The target is the HigA family addiction module antidote protein from Oceanospirillaceae.

Target sequence: MKSSLHLRKPEHPGRFLDRCYLKAMNINQSDLARELGISRRRINEIVNGQRAITADTALKLSYFFGTHPMIWLEKQQLWELYCVTRHRLR

Starting binder sequence: SGREKMRKYREFVRELKEEYGVTDEDIKRLSPAMIRSMRKIAAEGDPEKIEELKELIVFVLRNQ

Modelled complex:
Amino acid sequence: MKSSLHLRKPEHPGRFLDRCYLKAMNINQSDLARELGISRRRINEIVNGQRAITADTALKLSYFFGTHPMIWLEKQQLWELYCVTRHRLR
Amino acid sequence: SGREKMRKYREFVRELKEEYGVTDEDIKRLSPAMIRSMRKIAAEGDPEKIEELKELIVFVLRNQ
Repeated sequence: MKSSLHLRKPEHPGRFLDRCYLKAMNINQSDLARELGISRRRINEIVNGQRAITADTALKLSYFFGTHPMIWLEKQQLWELYCVTRHRLR
Repeated sequence: SGREKMRKYREFVRELKEEYGVTDEDIKRLSPAMIRSMRKIAAEGDPEKIEELKELIVFVLRNQ
């Protein structure tokens, strides 16, 4: 049995945050950074898919948006699995 | 005006209830940030942005 997860590239959780939440709610990155107490550079890196969503950030996002923190963490895990699988296959 | 903004907000909430089955209890559970976005986007009146926000609200309510 092969357990390959390379059929479709998942969306980075930071791009999901931007596309589904920030754009739909008209919230810019500076405002989000201020509300979460996270630097604007860190928010920008997350949104651009350059930085992982940590558990701490997931909790802050969940409180601010009213979502379960696992929404963020599950997408982060899927992204990480994709990256490992792709690296293993070269 | 504030009366016009409140009228548009009430219409937005009514549409959420009618189109998606959202309850008054669901509305009470929404975060302050979501409520602020609902008021702002309803007041701006862009149908595409209104529909996008409704879809997000439903997603949030179903994935709590």

Every structure and every effect on binding described here comes from computation rather than from experiment.

## Step 1: Position 59

With Phe59Tyr, the binder outperforms the starting design in silico and becomes the running best. Residue 59 lies in the binder's fourth helix, and its ring rests against target Phe16 both before and after the substitution. Tyrosine preserves this aromatic pairing and adds a hydroxyl, but no new hydrogen bond appears, so the contacts leave the gain unexplained.

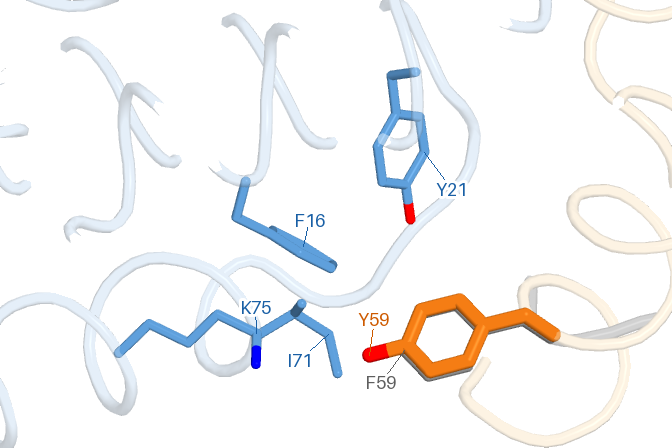
Phe59Tyr is shown with the old side chain in gray, the new one in orange, and target Phe16, Tyr21, Ile71 and Lys75 in blue. Throughout, dashed lines are the polar contacts of just the one model drawn; the text follows the consensus of the predictions, so the two can differ.

## Step 2: Positions 31, 33, 49 and 59

Ser31Met/Ala33Ile/Lys49Trp/Tyr59Leu comes out far behind the running best in the prediction and is discarded. Binder Ser31 and Lys49 ordinarily donate hydrogen bonds to the target backbone at Phe64 and Lys23, while Ala33 meets target Phe64 and Tyr59 meets Phe16. The variant cannot be placed reliably on the target. Lost hydrogen bonds, added bulk and the missing ring at position 59 could each contribute.

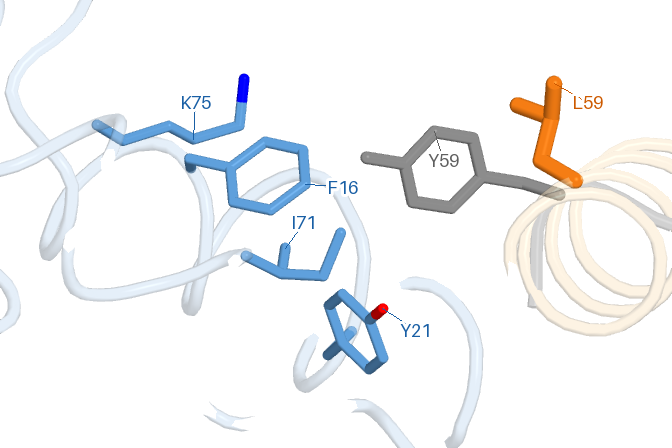
Tyr59Leu is shown near target Phe16 and Ile71, with the variant laid onto the earlier design's pose.

## Step 3: Positions 6 and 41

Met6Glu/Ile41Val finishes about level with the running best in silico and is not retained. Position 6, in the binder's first helix, has no lasting contact with the target in either form. In the third helix, Ile41 lies against target Met25 and Asn26, whereas the shorter valine only grazes Ala24 and Asn26. The extra reach of isoleucine therefore seems dispensable.

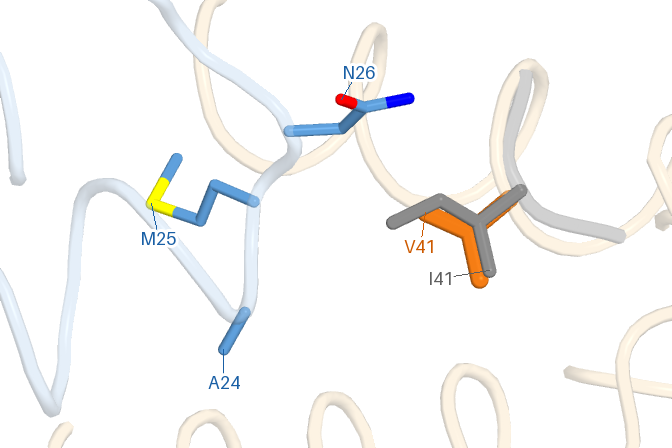
Ile41Val is shown beside target Ala24, Met25 and Asn26.

## Step 4: Positions 49 and 53

The pair Lys49Arg/Leu53Ile underperforms heavily in silico and is dropped. In the binder's fourth helix, Lys49 hydrogen-bonds to the backbone of target Lys23, and Leu53 sits against target Met25. Although both substitutions are conservative, no dependable complex is predicted. Arginine has a broader charged tip and isoleucine branches closer to the backbone, so shape may matter at one or both sites.

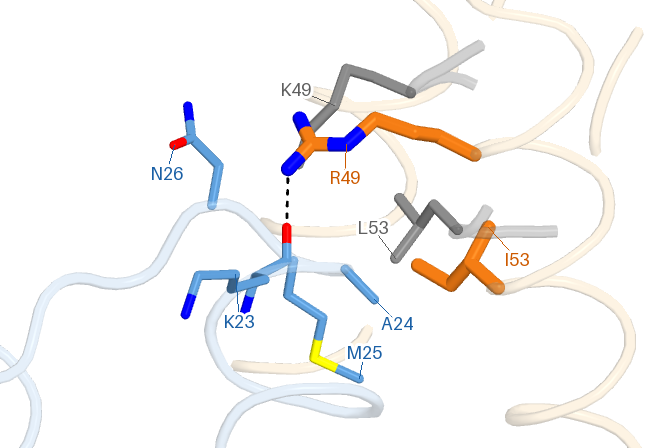
Lys49Arg/Leu53Ile is shown alongside target Lys23, Ala24, Met25 and Asn26.

## Step 5: Positions 33, 34, 40 and 60

The prediction puts Ala33Tyr/Met34Gly/Lys40Leu/Val60Asp far behind, and the running best stands. Before the change, binder Ala33 contacts target Phe64, Met34 contacts Met25, Lys40 brushes Asn26, and Val60 lies against Tyr21 and Thr67. Afterwards, the binder's placement is uncertain. Glycine removes a side chain and tends to loosen helices, aspartate brings charge to a nonpolar contact, and tyrosine needs much more room than alanine. Any of these might be responsible.

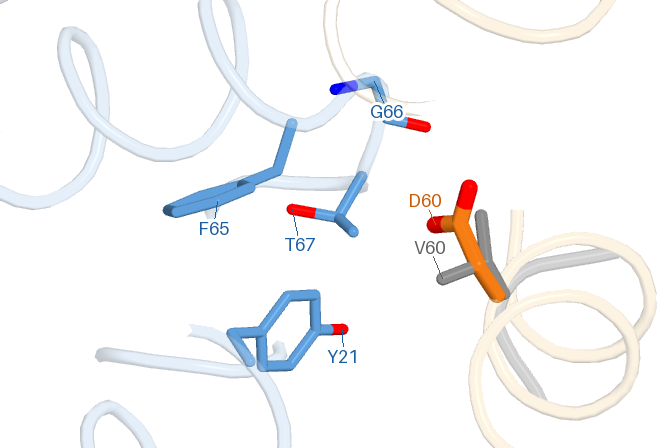
Val60Asp appears near target Tyr21 and Thr67, with the variant superimposed on the earlier design's pose.

## Step 6: Positions 31 and 34

Ser31Pro/Met34Phe underperforms by a wide margin in silico and is set aside. Proline lacks both the hydroxyl and the backbone NH of serine, so it cannot donate the hydrogen bond that ties this binder loop to target Phe64. Phenylalanine replaces a flexible chain beside target Met25 with a rigid ring. Either could explain why the model finds no convincing arrangement.

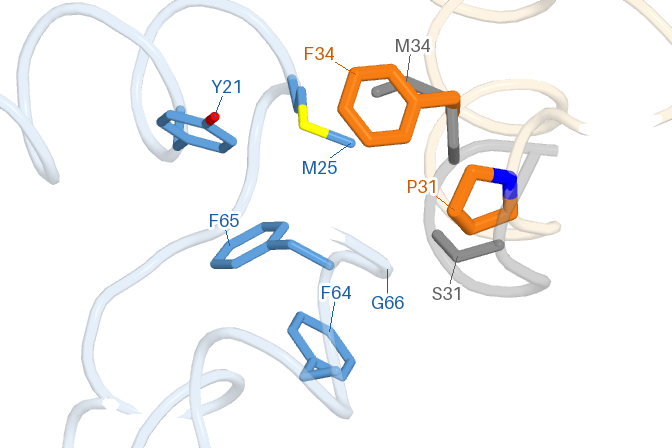
Ser31Pro/Met34Phe is shown with target Tyr21, Met25, Phe64 and Phe65.

## Step 7: Position 56

Leu56Val comes out far behind in the prediction, so leucine stays. From the binder's fourth helix, Leu56 reaches a largely nonpolar patch formed by target Cys20, Tyr21, Ala24 and Met25. With valine, the complex is no longer reliably modelled. Valine is also hydrophobic, but it is shorter and less suited to helices, which suggests that this site needs the reach and shape of leucine.

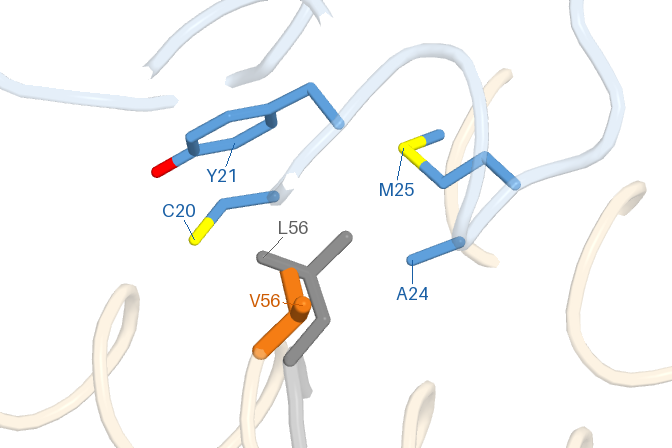
Leu56Val is shown facing target Cys20, Tyr21, Ala24 and Met25.

## Step 8: Position 31

In silico, Ser31Asn greatly underperforms the running best and is not kept. Binder Ser31 hydrogen-bonds to the backbone of target Phe64, whereas the asparagine variant has no well-defined position on the target. Asparagine can also donate hydrogen bonds, but its amide extends farther than the serine hydroxyl. The loop probably needs a donor held close to its own backbone.

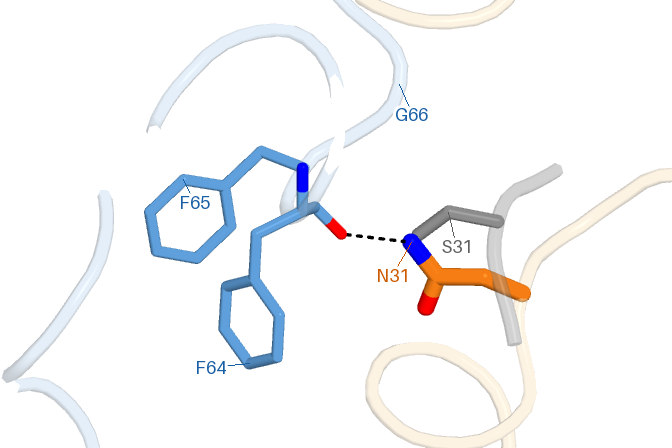
Ser31Asn is shown next to target Phe64, Phe65 and Gly66.

## Step 9: Positions 34, 49, 53 and 60

Met34Arg/Lys49Gln/Leu53Lys/Val60Ile falls far behind in the prediction and is discarded. Binder Met34 and Leu53 both touch the nonpolar side chain of target Met25, where positive charges would be expected to fit poorly. The other substitutions alter the donor to target Lys23 and enlarge the residue against Tyr21 and Thr67. No trustworthy complex emerges, and the four effects cannot be separated.

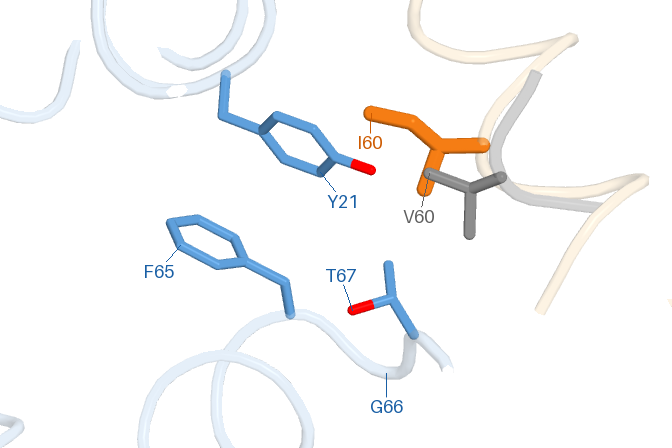
Val60Ile is shown near target Tyr21 and Thr67, with the variant overlaid on the earlier design's pose.

## Step 10: Positions 41 and 49

The combination Ile41Trp/Lys49His underperforms severely in silico, leaving the running best unchanged. Binder Ile41 fits against target Met25 and Asn26, where tryptophan may be too large. Histidine is shorter and less flexible than lysine and may miss the backbone of target Lys23. Both explanations are tentative, since the variant's bound arrangement is unresolved.

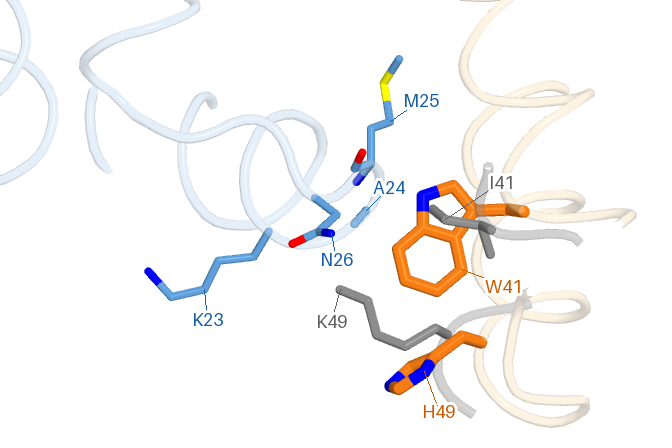
Ile41Trp/Lys49His is shown with target Lys23, Ala24, Met25 and Asn26.

## Step 11: Positions 20 and 49

Tyr20Lys/Lys49Gln comes out ahead in the prediction, and both substitutions enter the running best. Binder position 20, in the first helix, makes no persistent target contact before or after. Gln49 makes none either, giving up the hydrogen bond to target Lys23.

Elsewhere, the backbone of binder Asn63 gains hydrogen bonds to target Thr67 and the backbone of His68, while binder Ile41 loses contact with Asn26 and Val60 with Thr67. A small shift that anchors the binder's tail may explain the gain, though neither substitution can be credited alone. The result also suggests that Lys49Gln was not the main difficulty in step 9.

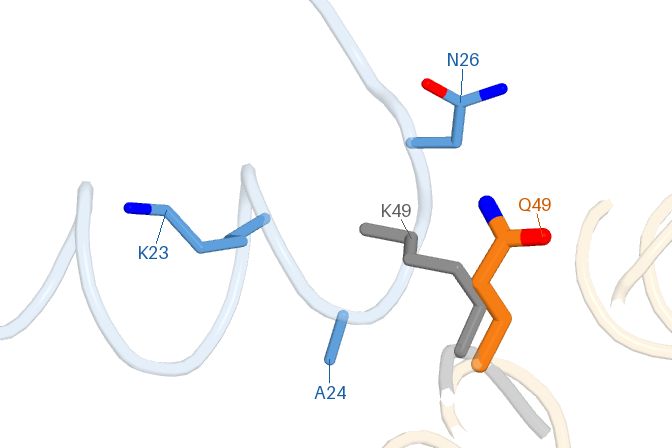
Lys49Gln is shown near target Lys23, Ala24 and Asn26.

## Step 12: Positions 34 and 37

With Met34Leu/Ser37Arg, the design comes out far behind in the prediction and is dropped. Both original residues face target Met25 from the binder's third helix, and Ser37 also hydrogen-bonds to its backbone. The variant finds no reliable placement. Arginine may be too large for the space serine occupies, although the branched leucine could also disturb the fit.

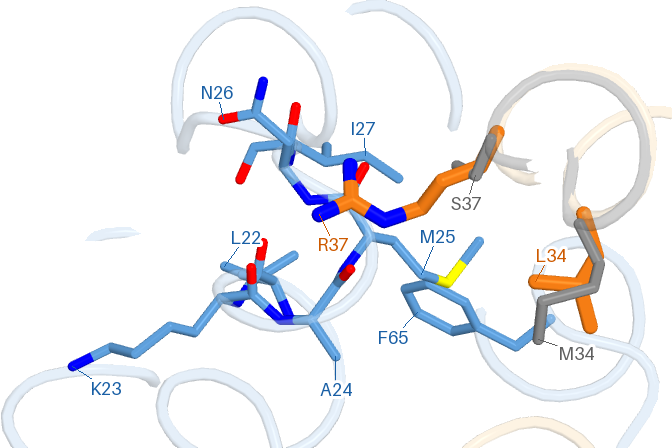
Met34Leu/Ser37Arg is shown around target Met25, Ile27 and Phe65, with the variant laid onto the earlier design's pose.

## Step 13: Positions 31, 41, 52 and 62

Ser31Thr/Ile41Val/Glu52Ser/Arg62Glu outperforms the running best in silico and replaces it. Binder Thr31 keeps the hydrogen bond to the backbone of target Phe64 and now also nestles against that residue, plausibly through its added methyl group. Val41 preserves the contact with target Met25. In the fourth helix, position 52 still only skims target Ala24, and position 62 remains without a stable contact.

Binder Arg36 gains a salt bridge with target Glu35, Lys40 settles against Asn26, and Gln49 hydrogen-bonds to the backbone of Lys23. In exchange, binder Leu56 loses contact with target Ala24, and Asn63 and Gln64 lose their respective hydrogen bonds to Thr67 and Gly66. Threonine offers a direct chemical explanation, but the gain belongs to the four substitutions together.

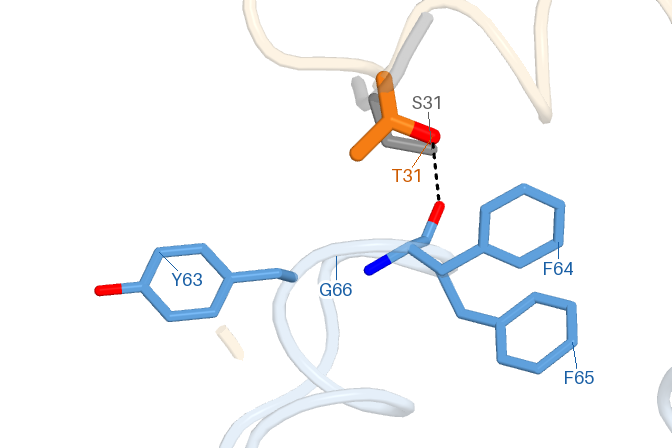
Ser31Thr is shown beside target Tyr63, Phe64, Phe65 and Gly66.

## Step 14: Position 37

Ser37Asn underperforms by a large margin in silico, so serine is retained. Asparagine still touches target Met25 and reaches Ile27, but the hydrogen bond to the Met25 backbone disappears. Binder Met34 gains a contact with target Phe65, while Thr31 loses its packing against Phe64 and Leu53 its contact with Met25. The larger side chain appears to unsettle a close fit, and the new contacts do not compensate.

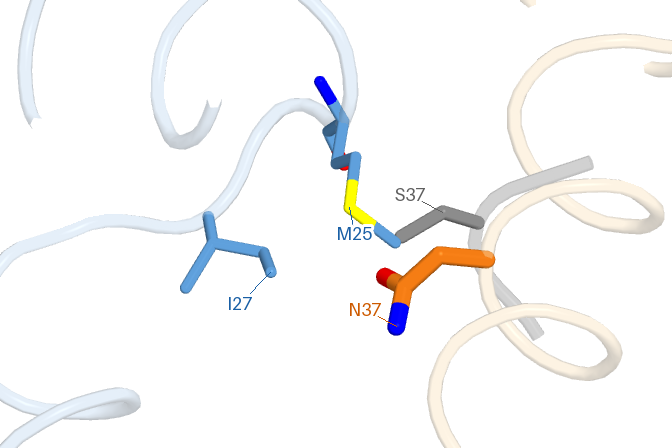
Ser37Asn is shown with target Met25 and Ile27.

## Step 15: Position 49

The prediction places Gln49Leu far behind, and glutamine stays. The leucine side chain cannot reproduce the hydrogen bond from binder Gln49 to the backbone of target Lys23, and the variant yields no credible complex. Because step 11 comes out ahead without that bond, its loss may be only part of the cause. This position may favor a polar residue more generally.

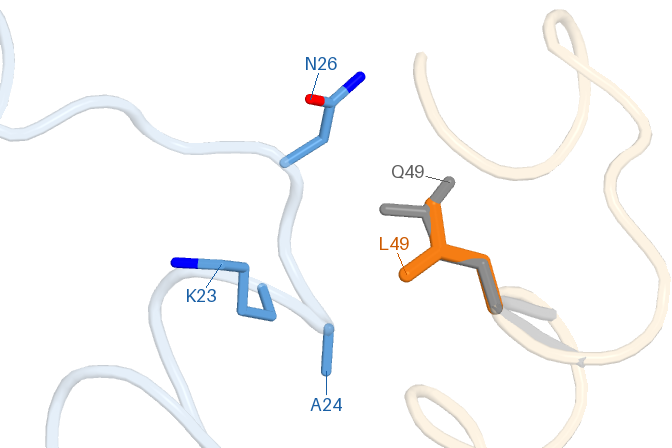
Gln49Leu appears near target Lys23, Ala24 and Asn26, with the variant superimposed on the earlier design's pose.

## Step 16: Position 53

Leu53Ser strongly underperforms in silico and is not carried forward. Binder Leu53 covers target Ala24 and Met25, whereas serine touches only Met25. Binder Ser37 also loses its hydrogen bond to Met25, and Tyr59 its contact with target Phe16, although Met34 gains a contact with Phe65 and Glu44 a hydrogen bond to Asn26. The nonpolar bulk of leucine probably helps to seat the wider interface.

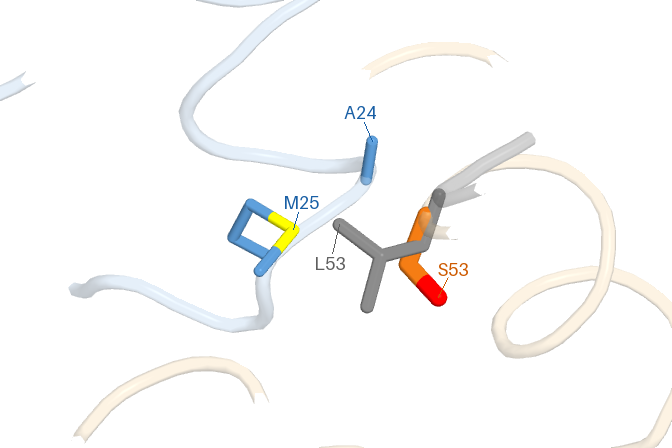
Leu53Ser is shown against target Ala24 and Met25.

## Step 17: Positions 37 and 64

Ser37Val/Gln64Arg comes out far behind in the prediction and is set aside. Valine has no hydroxyl to offer the backbone of target Met25, while the binder's terminal Gln64 has only glancing contact with target Gly66 and His68. The variant cannot be positioned with confidence. Step 14 makes position 37 the likelier cause, though an effect of arginine is not excluded.

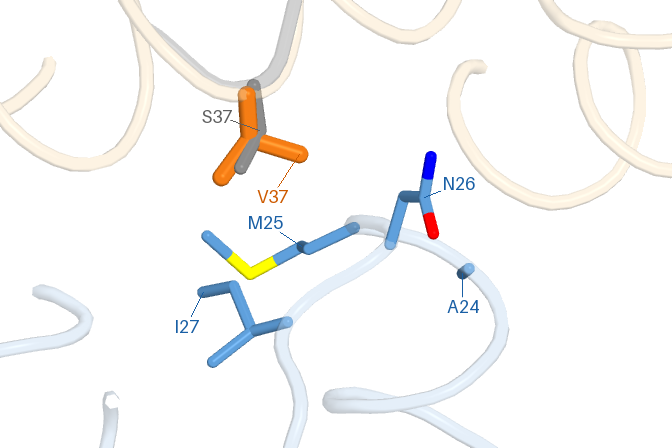
Ser37Val is shown near target Met25, Asn26 and Ile27, with the variant overlaid on the earlier design's pose.

## Step 18: Position 60

In silico, Val60Tyr underperforms sharply, and valine is kept. Near the end of the binder's fourth helix, Val60 fits against target Tyr21, Gly66 and Thr67. With tyrosine, no dependable bound structure is obtained. The large ring probably cannot be accommodated where the two chains approach so closely.

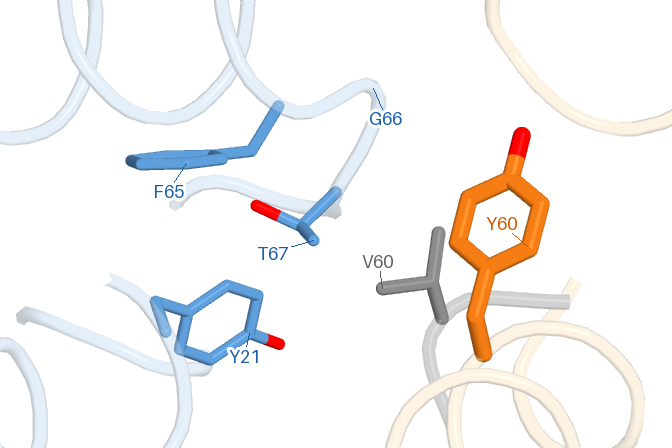
Val60Tyr is shown among target Tyr21, Phe65, Gly66 and Thr67.

## The final design and what the predictions favor

The best design overall is that of step 13, which carries Tyr20Lys/Ser31Thr/Ile41Val/Lys49Gln/Glu52Ser/Phe59Tyr/Arg62Glu. It comes out far ahead of the starting design in the prediction, and its interface is modelled with confidence.

Final binder sequence: SGREKMRKYREFVRELKEEKGVTDEDIKRLTPAMIRSMRKVAAEGDPEQIESLKELIVYVLENQ

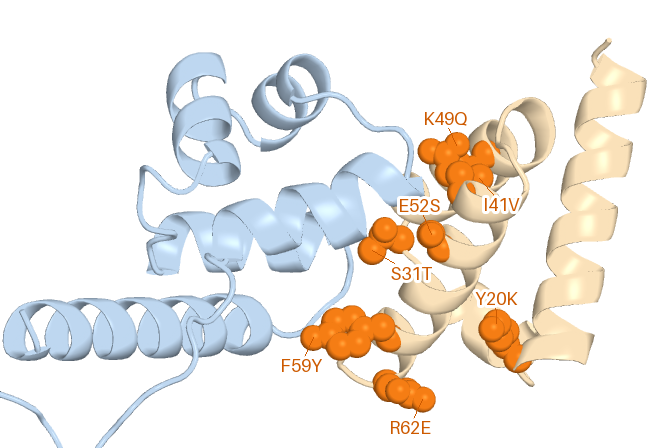
The final complex is shown with the target in pale blue, the binder in pale orange, and the side chains that differ from the start as orange spheres.

The predictions favor a binder that surrounds target Met25 with nonpolar side chains, here Met34, Val41, Leu53 and Leu56, the last also reaching Cys20 and Tyr21. Single substitutions support leucine at 53 and 56, whereas position 34 is only ever changed in combination, and position 41 accepts isoleucine or valine. Beside this core, the favored binder has tyrosine at 59 against target Phe16 and Ile71, a compact valine at 60 against Tyr21, Gly66 and Thr67, and alanine at 33 against Phe64.

The predictions also favor closely fitted hydrogen-bond donors facing the target backbone: serine or threonine at binder position 31 for Phe64, serine at 37 for Met25, and glutamine or lysine at 49 for Lys23. In the final model, binder Arg36 pairs with target Glu35, Lys40 bonds to the backbone of Asn26, and Asn63 bonds backbone to backbone with His68, though none of these is tested alone.

The clearest changes to avoid, on computed evidence, are asparagine at 31 or 37, leucine at 49, smaller side chains at 53 or 56, and a large ring at 60. Charged residues directly against target Met25 also appear unfavorable, although that inference rests on combined substitutions. Since even conservative replacements can be costly, predicted binding to this target seems to depend on the length and shape of a side chain as well as on its polarity.